Designing a minibinder against a HIT domain-containing protein

The target is a HIT domain-containing protein from Alphaproteobacteria, and the sequence shown may be a single domain of it.

Target sequence: MYDDNNIFAKIIRSEIPCDKIYEDDDVLFFYDINPVAKVHVLGIPKIKCANFEDFIEQTNEQTIINFFNKILDVVKKLGLKESGYRLITNSGTNGGQEVFHYHVHIIGGEPLGSKIN

The site includes the target's helical I7, F8, K10 and I11, strand residues F30, Y31 and L42, and loop residues around S14 to D19, D32 to K38, E98 and E110. The starting binder has 91 residues and meets this surface with its second and third helices.

Starting sequence: QVSDDEARELAEELMEEMAKEFLEFVLSDDYFDLSSSGLYQLVAEFYRAIRDFAKKIFGSDDDDWEEFVRKFFTKFFREIREARLERARRQ

The two are predicted to dock like this:
Amino acid sequence: MYDDNNIFAKIIRSEIPCDKIYEDDDVLFFYDINPVAKVHVLGIPKIKCANFEDFIEQTNEQTIINFFNKILDVVKKLGLKESGYRLITNSGTNGGQEVFHYHVHIIGGEPLGSKIN
Amino acid sequence: QVSDDEARELAEELMEEMAKEFLEFVLSDDYFDLSSSGLYQLVAEFYRAIRDFAKKIFGSDDDDWEEFVRKFFTKFFREIREARLERARRQ
């Protein structure tokens, strides 16, 4: 069950500030406060889905497509297309998910290595 | 009039000092390993303090306090993530 008191839900409601990159009615992109590389951004859909599977199963196709198109737009805006980047989404405890609102990490701006760190 | 300008400048300097102290606090050994959720909770308390102070300086009906707070936290968020990344790399 989705917890409306999770930290990303609070950021969407503007109860907690963030360093915003892009926002519209459906999505929000902002810098991760706890980065692992020179560029570390979070992309979140605003729909109340806890993880990847919930987002895919509970969300209409146009919203899903729009979210991933916006990820590409942000990758381009951040200058990551030519140099390369990593998209990560964690699901569940074994996946290392800490905040149960579906989100994608966009990580780059420097070499990241070939495997999970 | 001059008093208002001086009060605003002093308040801005105080808020910058508060930001420096808060940054040192979250970079300390006790708080560096704080989860992102925990860190955002601390930042939320700091944000509310700065927002309330800015409202007193600019007046609650003045849009200038909103713009000040937005610019203040844009700078603060850049500083905190740069500092935390830098510390993490020294490990």

All structures and outcomes here come from computation, and none has been measured in an experiment. Each step adds mutations to the template, the best design so far, and is compared with it. Mutations always refer to the binder.

What happens with L39Y/Y40M/R81L? Predicted binding is greatly reduced, and the model cannot place the binder reliably. In the template, L39 and Y40 of helix 2 lie against the target's I33, with Y40 also reaching I7, I11 and I16. R81 of helix 3 forms a salt bridge to the target's D19 and rests on Y31, I33 and P35. Leucine cannot make that bridge, but with the nonpolar contacts altered too, no single cause stands out.

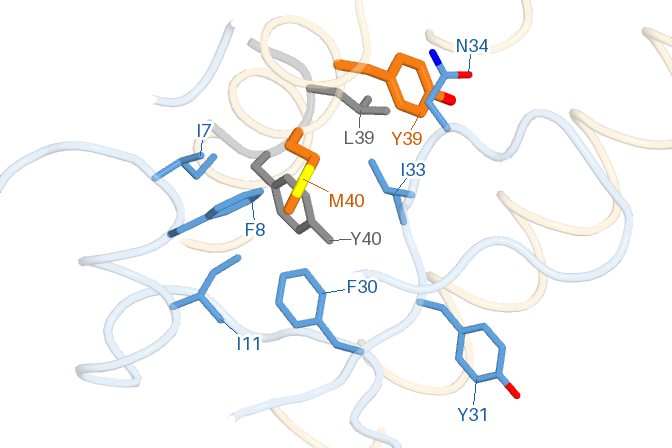
Y40M and L39Y near the target's I7, F8, I11, F30 and I33, with old side chains gray, new ones orange and target residues blue. Throughout, dashed lines are the polar contacts of just the one model drawn; the discussion ignores those that don't recur across predictions.

How does Y47P/R81M/R84Q fare? It falls far behind in the prediction, again without a dependable binding position. The mutations remove the Y47 ring from the target's P17, the charge that pairs with its D19, and the arginine that hydrogen bonds to its N34. Proline may also distort helix 2.

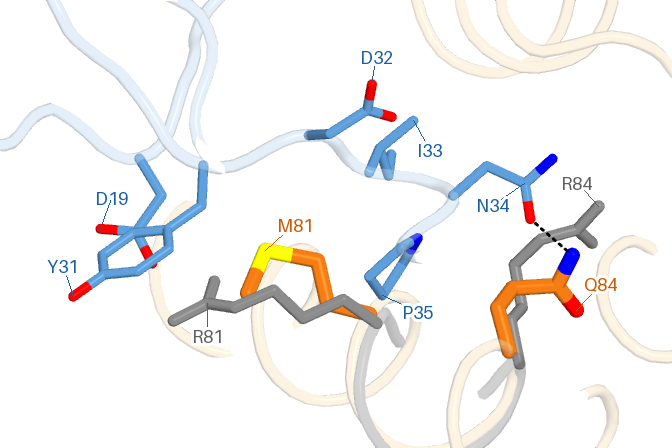
R81M and R84Q beside the target's D19, Y31, I33, N34 and P35.

What does Y47W/R48E do in helix 2? Predicted binding is essentially unchanged, so the template stays. Tryptophan keeps the contact with the target's P17 and adds a hydrogen bond to the backbone of E15, which R48 only grazes and E48 does not hold. The binder's S36 and S37 also gain backbone hydrogen bonds to the target's E98, yet the additions bring no net gain.

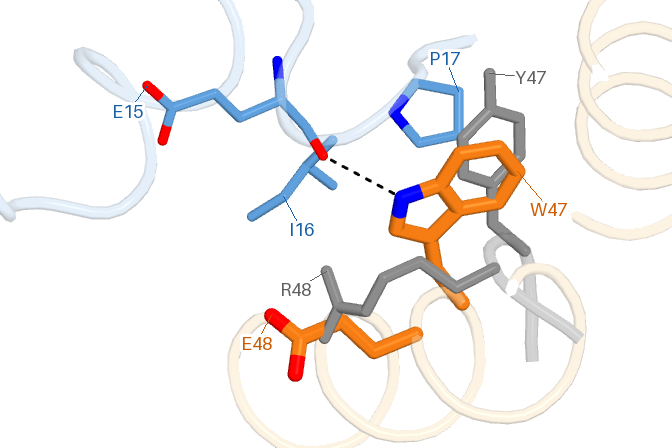
Y47W and R48E with the target's E15, I16 and P17.

What about L85P/R89I, near the end of helix 3? The modelled interaction gets much weaker. L85 covers the target's P35, V36 and A37, and R89 forms a salt bridge with its E110, whereas neither replacement keeps a lasting contact. Proline probably disturbs the helix as well, and new contacts elsewhere do not compensate.

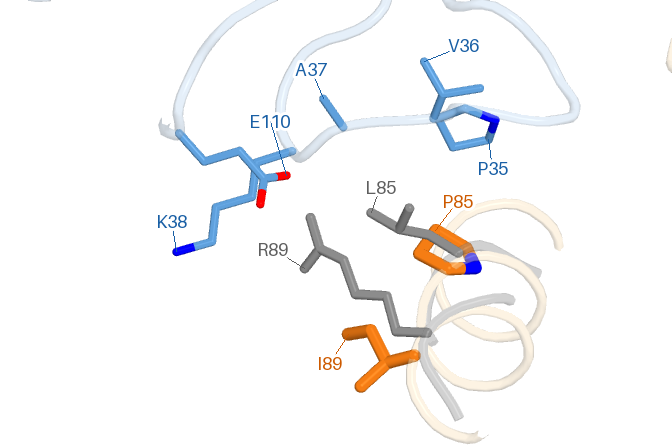
L85P and R89I with the target's P35, V36, A37, K38 and E110.

Where does Y40F/A44Y leave the design? It comes out ahead in the prediction and becomes the template. Without the hydroxyl, the ring at 40 keeps the target's I7, I11 and I33, gives up I16, and reaches F8, F30, D32 and L42. Y44 retains alanine's contact with I16 and extends to I7 and K10. Nearby, the binder's L34, S35 and S36 gain hydrogen bonds to the target's N34, E98 and D32, respectively. A plausible reading is that phenylalanine settles into a greasy pocket while tyrosine covers its rim, though their contributions cannot be separated.

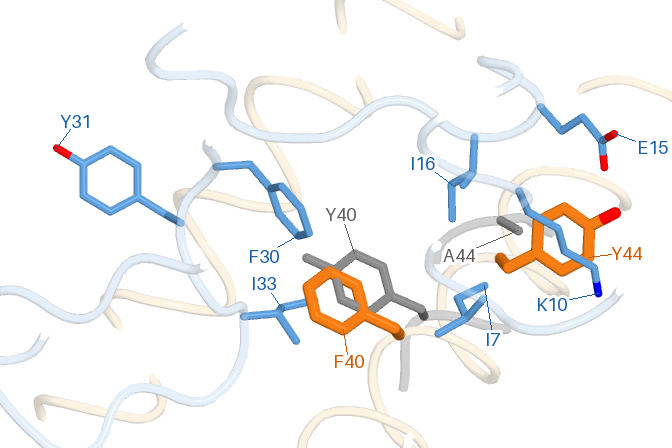
Y40F and A44Y among the target's I7, K10, I16, F30 and I33.

How does the calculation treat F40W/L85E? The pair is disfavored. Tryptophan keeps the pocket contacts except L42, and the hydrogen bonds around the start of helix 2 rearrange. Glutamate at 85 gives up leucine's contact with the target's P35 and A37 and sits close to the negative E110. That repulsion is a likely cost, although the larger ring may contribute.

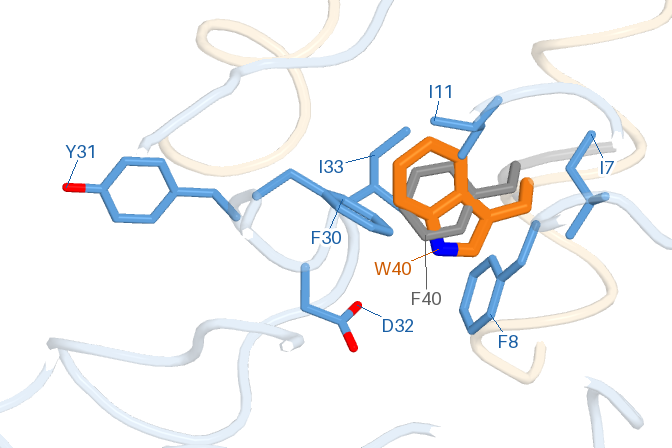
F40W with the target's I7, F8, I11, F30 and I33.

What comes of Q41E/F77Q? The calculation rates it about level with the template, which is kept. Q41 of helix 2 only brushes the target's I7 and K10, while E41 rests against I7. In helix 3, F77 lies on the target's I16, P17, C18 and I33. Glutamine keeps I33 and hydrogen bonds to the backbone of P17, apparently an even trade of nonpolar surface for a polar contact.

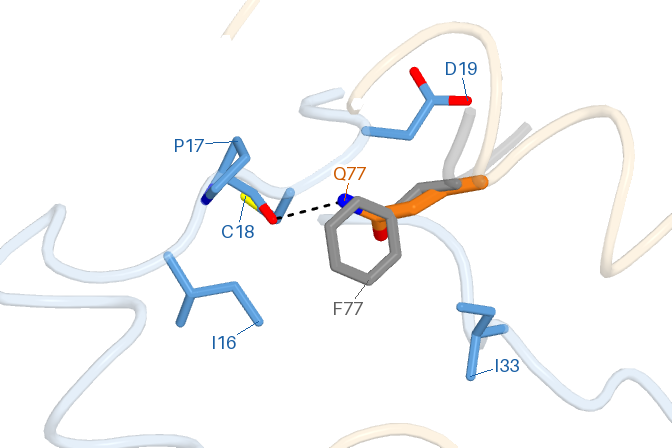
F77Q with the target's I16, P17, C18, D19 and I33.

And S35T/F77Q/L85Y? Predicted binding is improved, and these mutations are carried forward in a new template. In the loop before helix 2, T35 leans on the target's E98 where serine made a hydrogen bond. Q77 again bonds to the backbone of P17. Y85 leaves the target's P35 but spans A37, K38 and E110, hydrogen bonding to E110 as the binder's R89 loses its salt bridge there. Tyrosine seems suited to this mix of nonpolar surface and acid, but the gain belongs to the combination.

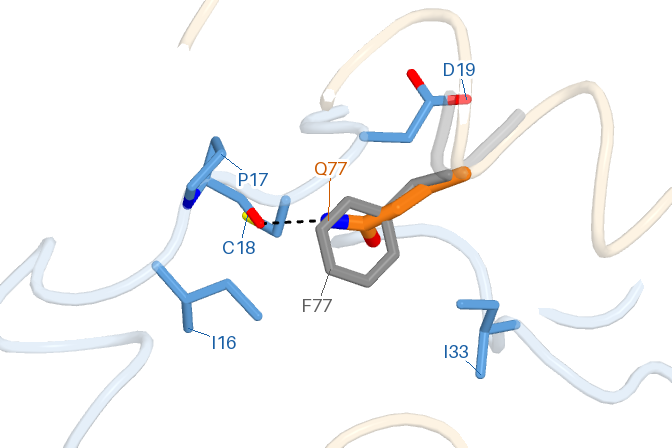
F77Q shown against the target's I16, P17, C18 and I33.

What is the effect of E17K/T74V/R84M? This variant underperforms in silico. Position 17 in helix 1 has no persistent target contact with either side chain, and V74 in helix 3 sits more closely against the target's D19 than threonine does. M84 loses arginine's hydrogen bond to the target's N34 and only skims that loop. This may be the main cost, though the binder's S36 also loses its bond to the target's D32.

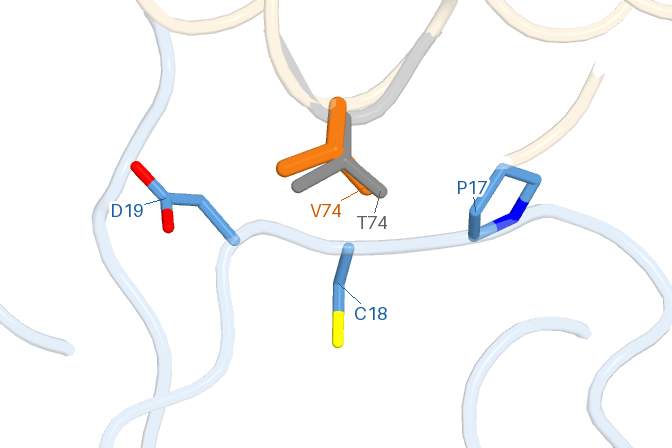
T74V beside the target's P17, C18 and D19.

How does Q41E/A88K compare? The modelled interaction is about as strong as before, and the template stands. E41 touches the target's I7 and forms a salt bridge with K10. In helix 3, K88 reaches where alanine cannot, hydrogen bonding to the target's N34 and the backbone of P35. Such peripheral bonds may do little more than replace bonds to water.

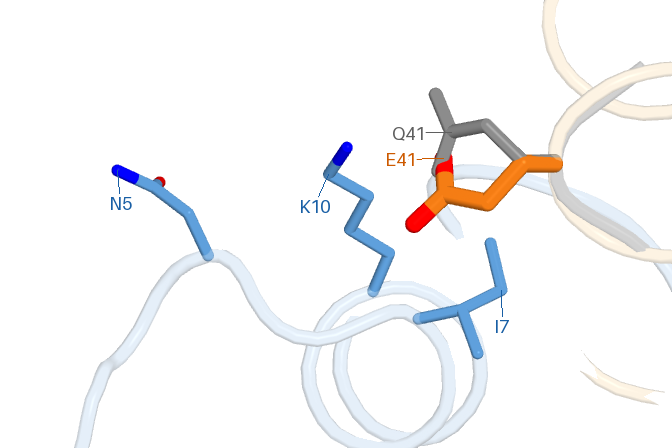
Q41E with the target's N5, I7 and K10.

What follows from E21K/R89K? Predicted binding holds steady, and neither mutation is adopted. Position 21 in helix 1 makes no regular contact with the target with either charge. R89 has no lasting partner in this template, and lysine only just reaches the target's E110, so the interface hardly changes.

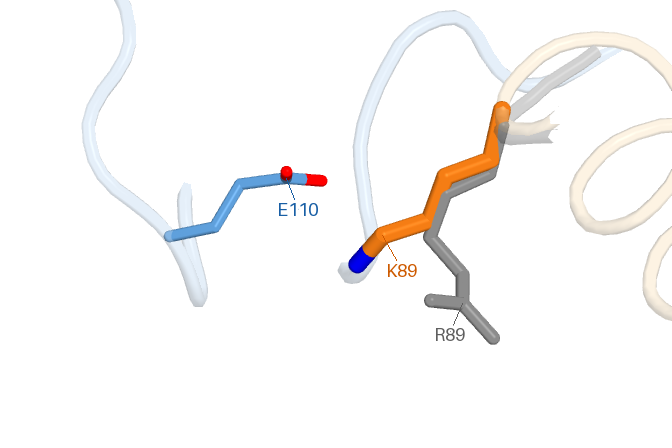
R89K and the target's E110.

How does D5E/A88K turn out? It ties with the template in the prediction and is set aside. Position 5 in helix 1 stays out of contact. K88 repeats its hydrogen bonds to the target's N34 and the P35 backbone, which strengthens the impression that they add little.

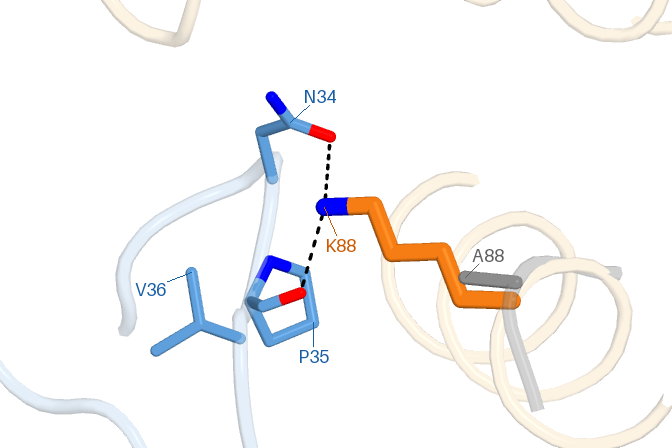
A88K with the target's N34, P35 and V36.

What does the model make of Q41E/R84M/R89K? Predicted binding is reduced. E41 contacts the target's I7, K89 finds no stable partner, and M84 lies against the target's N34 without arginine's hydrogen bond. Q41E and R89K have each appeared in neutral steps, while both variants with R84M fall behind, pointing to the loss of arginine as the likely cause.

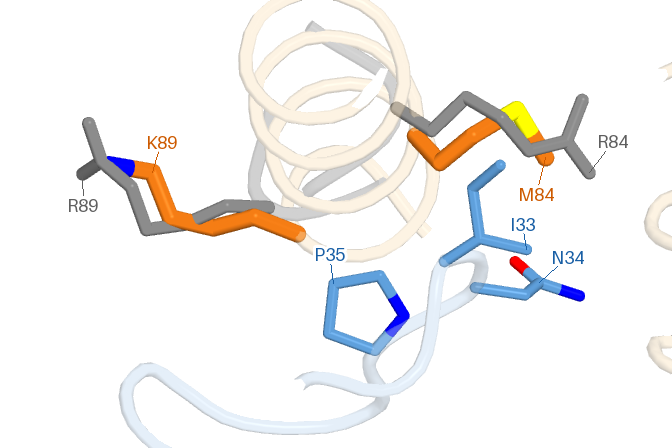
R84M and R89K, drawn with the target's I33, N34 and P35.

What results from L39F/I80H/R81V? The calculation strongly disfavors it and finds no trustworthy arrangement of the complex. In the template, L39, I80 and R81 all bear on the target's I33. A bulkier ring at 39 and a polar one at 80 could spoil that fit, while valine at 81 is short and cannot pair with the target's D19. Every variant without a positive charge at 81 has fared very poorly in the prediction, though each carries other mutations.

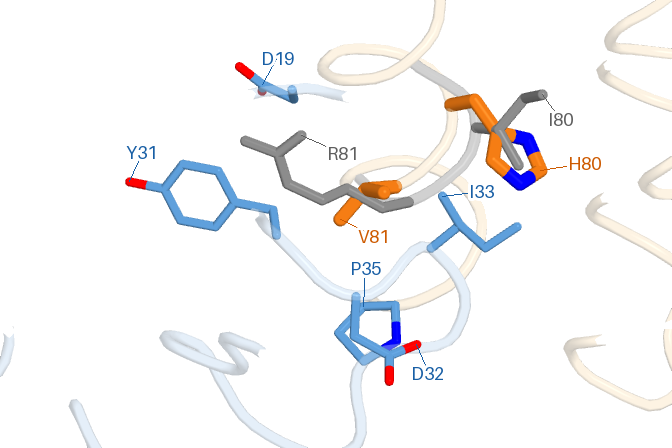
R81V and I80H with the target's D19, Y31, I33 and P35.

How does L34E/R81K perform? The modelled interaction gets weaker. Loop position 34 keeps its backbone hydrogen bond to the target's N34, and K81 keeps the salt bridge to D19 along with the contacts to Y31, I33 and P35. The contacts therefore do not explain the drop. Lysine may fit less well than arginine's flat tip, or the new acid may be unwelcome.

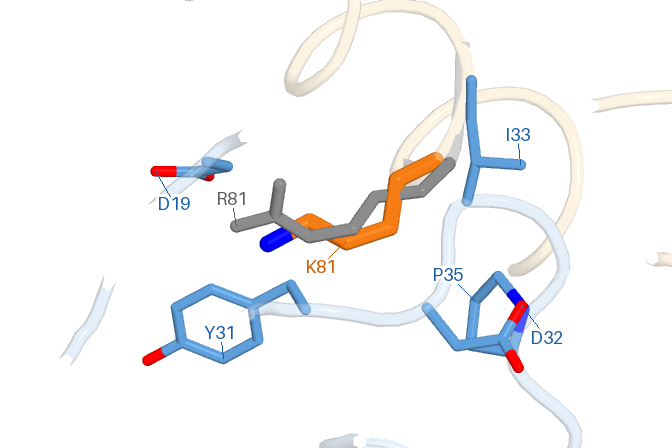
R81K with the target's D19, Y31, I33 and P35.

What changes with V43A/Y44R/Y85L? Predicted binding stays about the same, as does the template. In helix 2, alanine at 43 nearly loses valine's contact with the target's I16 and I33. R44 still lies along I7, K10 and I16, gaining a salt bridge with E15 but bringing like charge near K10. L85 returns to the target's P35, V36 and A37 without the hydrogen bond to E110. Gains and losses may cancel, and neither tyrosine appears indispensable.

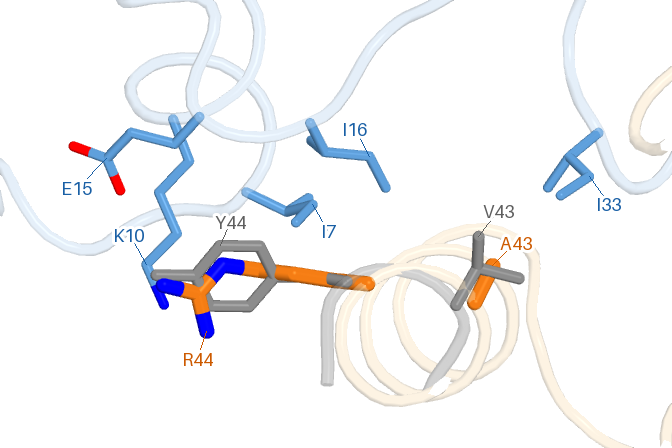
Y44R and V43A with the target's I7, K10, E15, I16 and I33.

What about F40W/T74V? The calculation shows no clear preference, so the template is retained. W40 contacts the target's I7, F8, I11, F30 and I33 but not D32, the hydrogen bonds near the start of helix 2 shift, and V74 rests against the target's D19. Tryptophan seems tolerated, which suggests that L85E was the greater liability in the earlier F40W/L85E step.

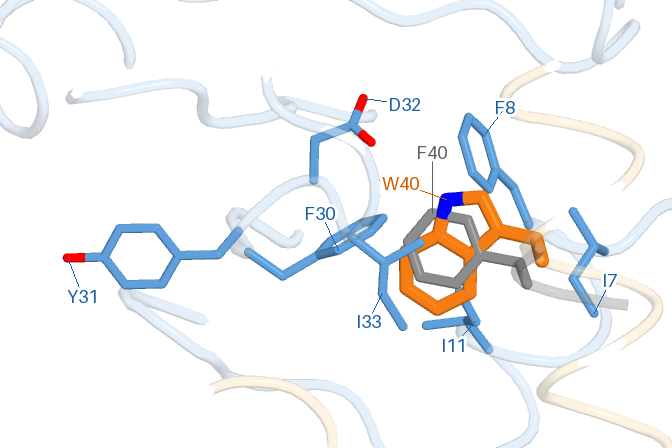
F40W among the target's I7, F8, I11, F30, D32 and I33.

The best design overall carries S35T/Y40F/A44Y/F77Q/L85Y. It outperforms the starting binder in silico, and its interface is modelled with confidence.

Final sequence: QVSDDEARELAEELMEEMAKEFLEFVLSDDYFDLTSSGLFQLVYEFYRAIRDFAKKIFGSDDDDWEEFVRKFFTKFQREIREARYERARRQ

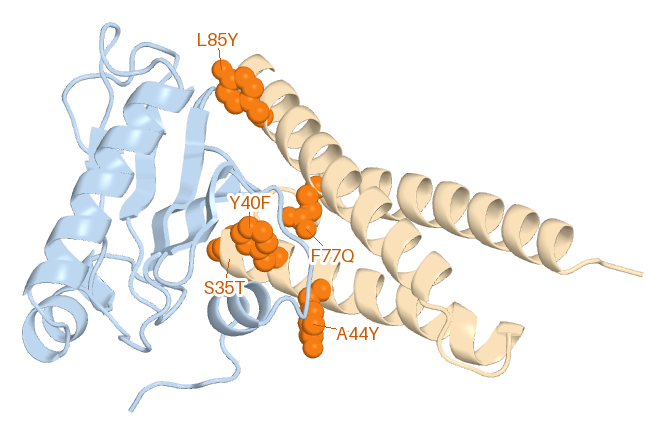
The final complex, with the target pale blue, the binder pale orange and side chains that differ from the start as orange spheres.

What does this target want from a binder? The predictions favor an aromatic ring without a hydroxyl at binder position 40, facing the target's I7, F8, I11, F30 and I33, together with a long side chain at 44 across I7, K10 and I16. The best design surrounds the target's I33 with aliphatic L39, V43 and I80, and covers its P17 with an aromatic residue at 47. Position 77 accepts phenylalanine or a glutamine that bonds to the P17 backbone. On the polar side, the predictions favor keeping arginine at 81 for the target's D19 and at 84 for its N34, with tyrosine or leucine at 85 over A37.

The calculation disfavors variants that remove the charge at 81, put methionine at 84, place an acid near the target's E110 or insert proline into the binding helices, although each of these was tried alongside other mutations. Extra polar contacts at 41, 47 and 88 bring no predicted gain.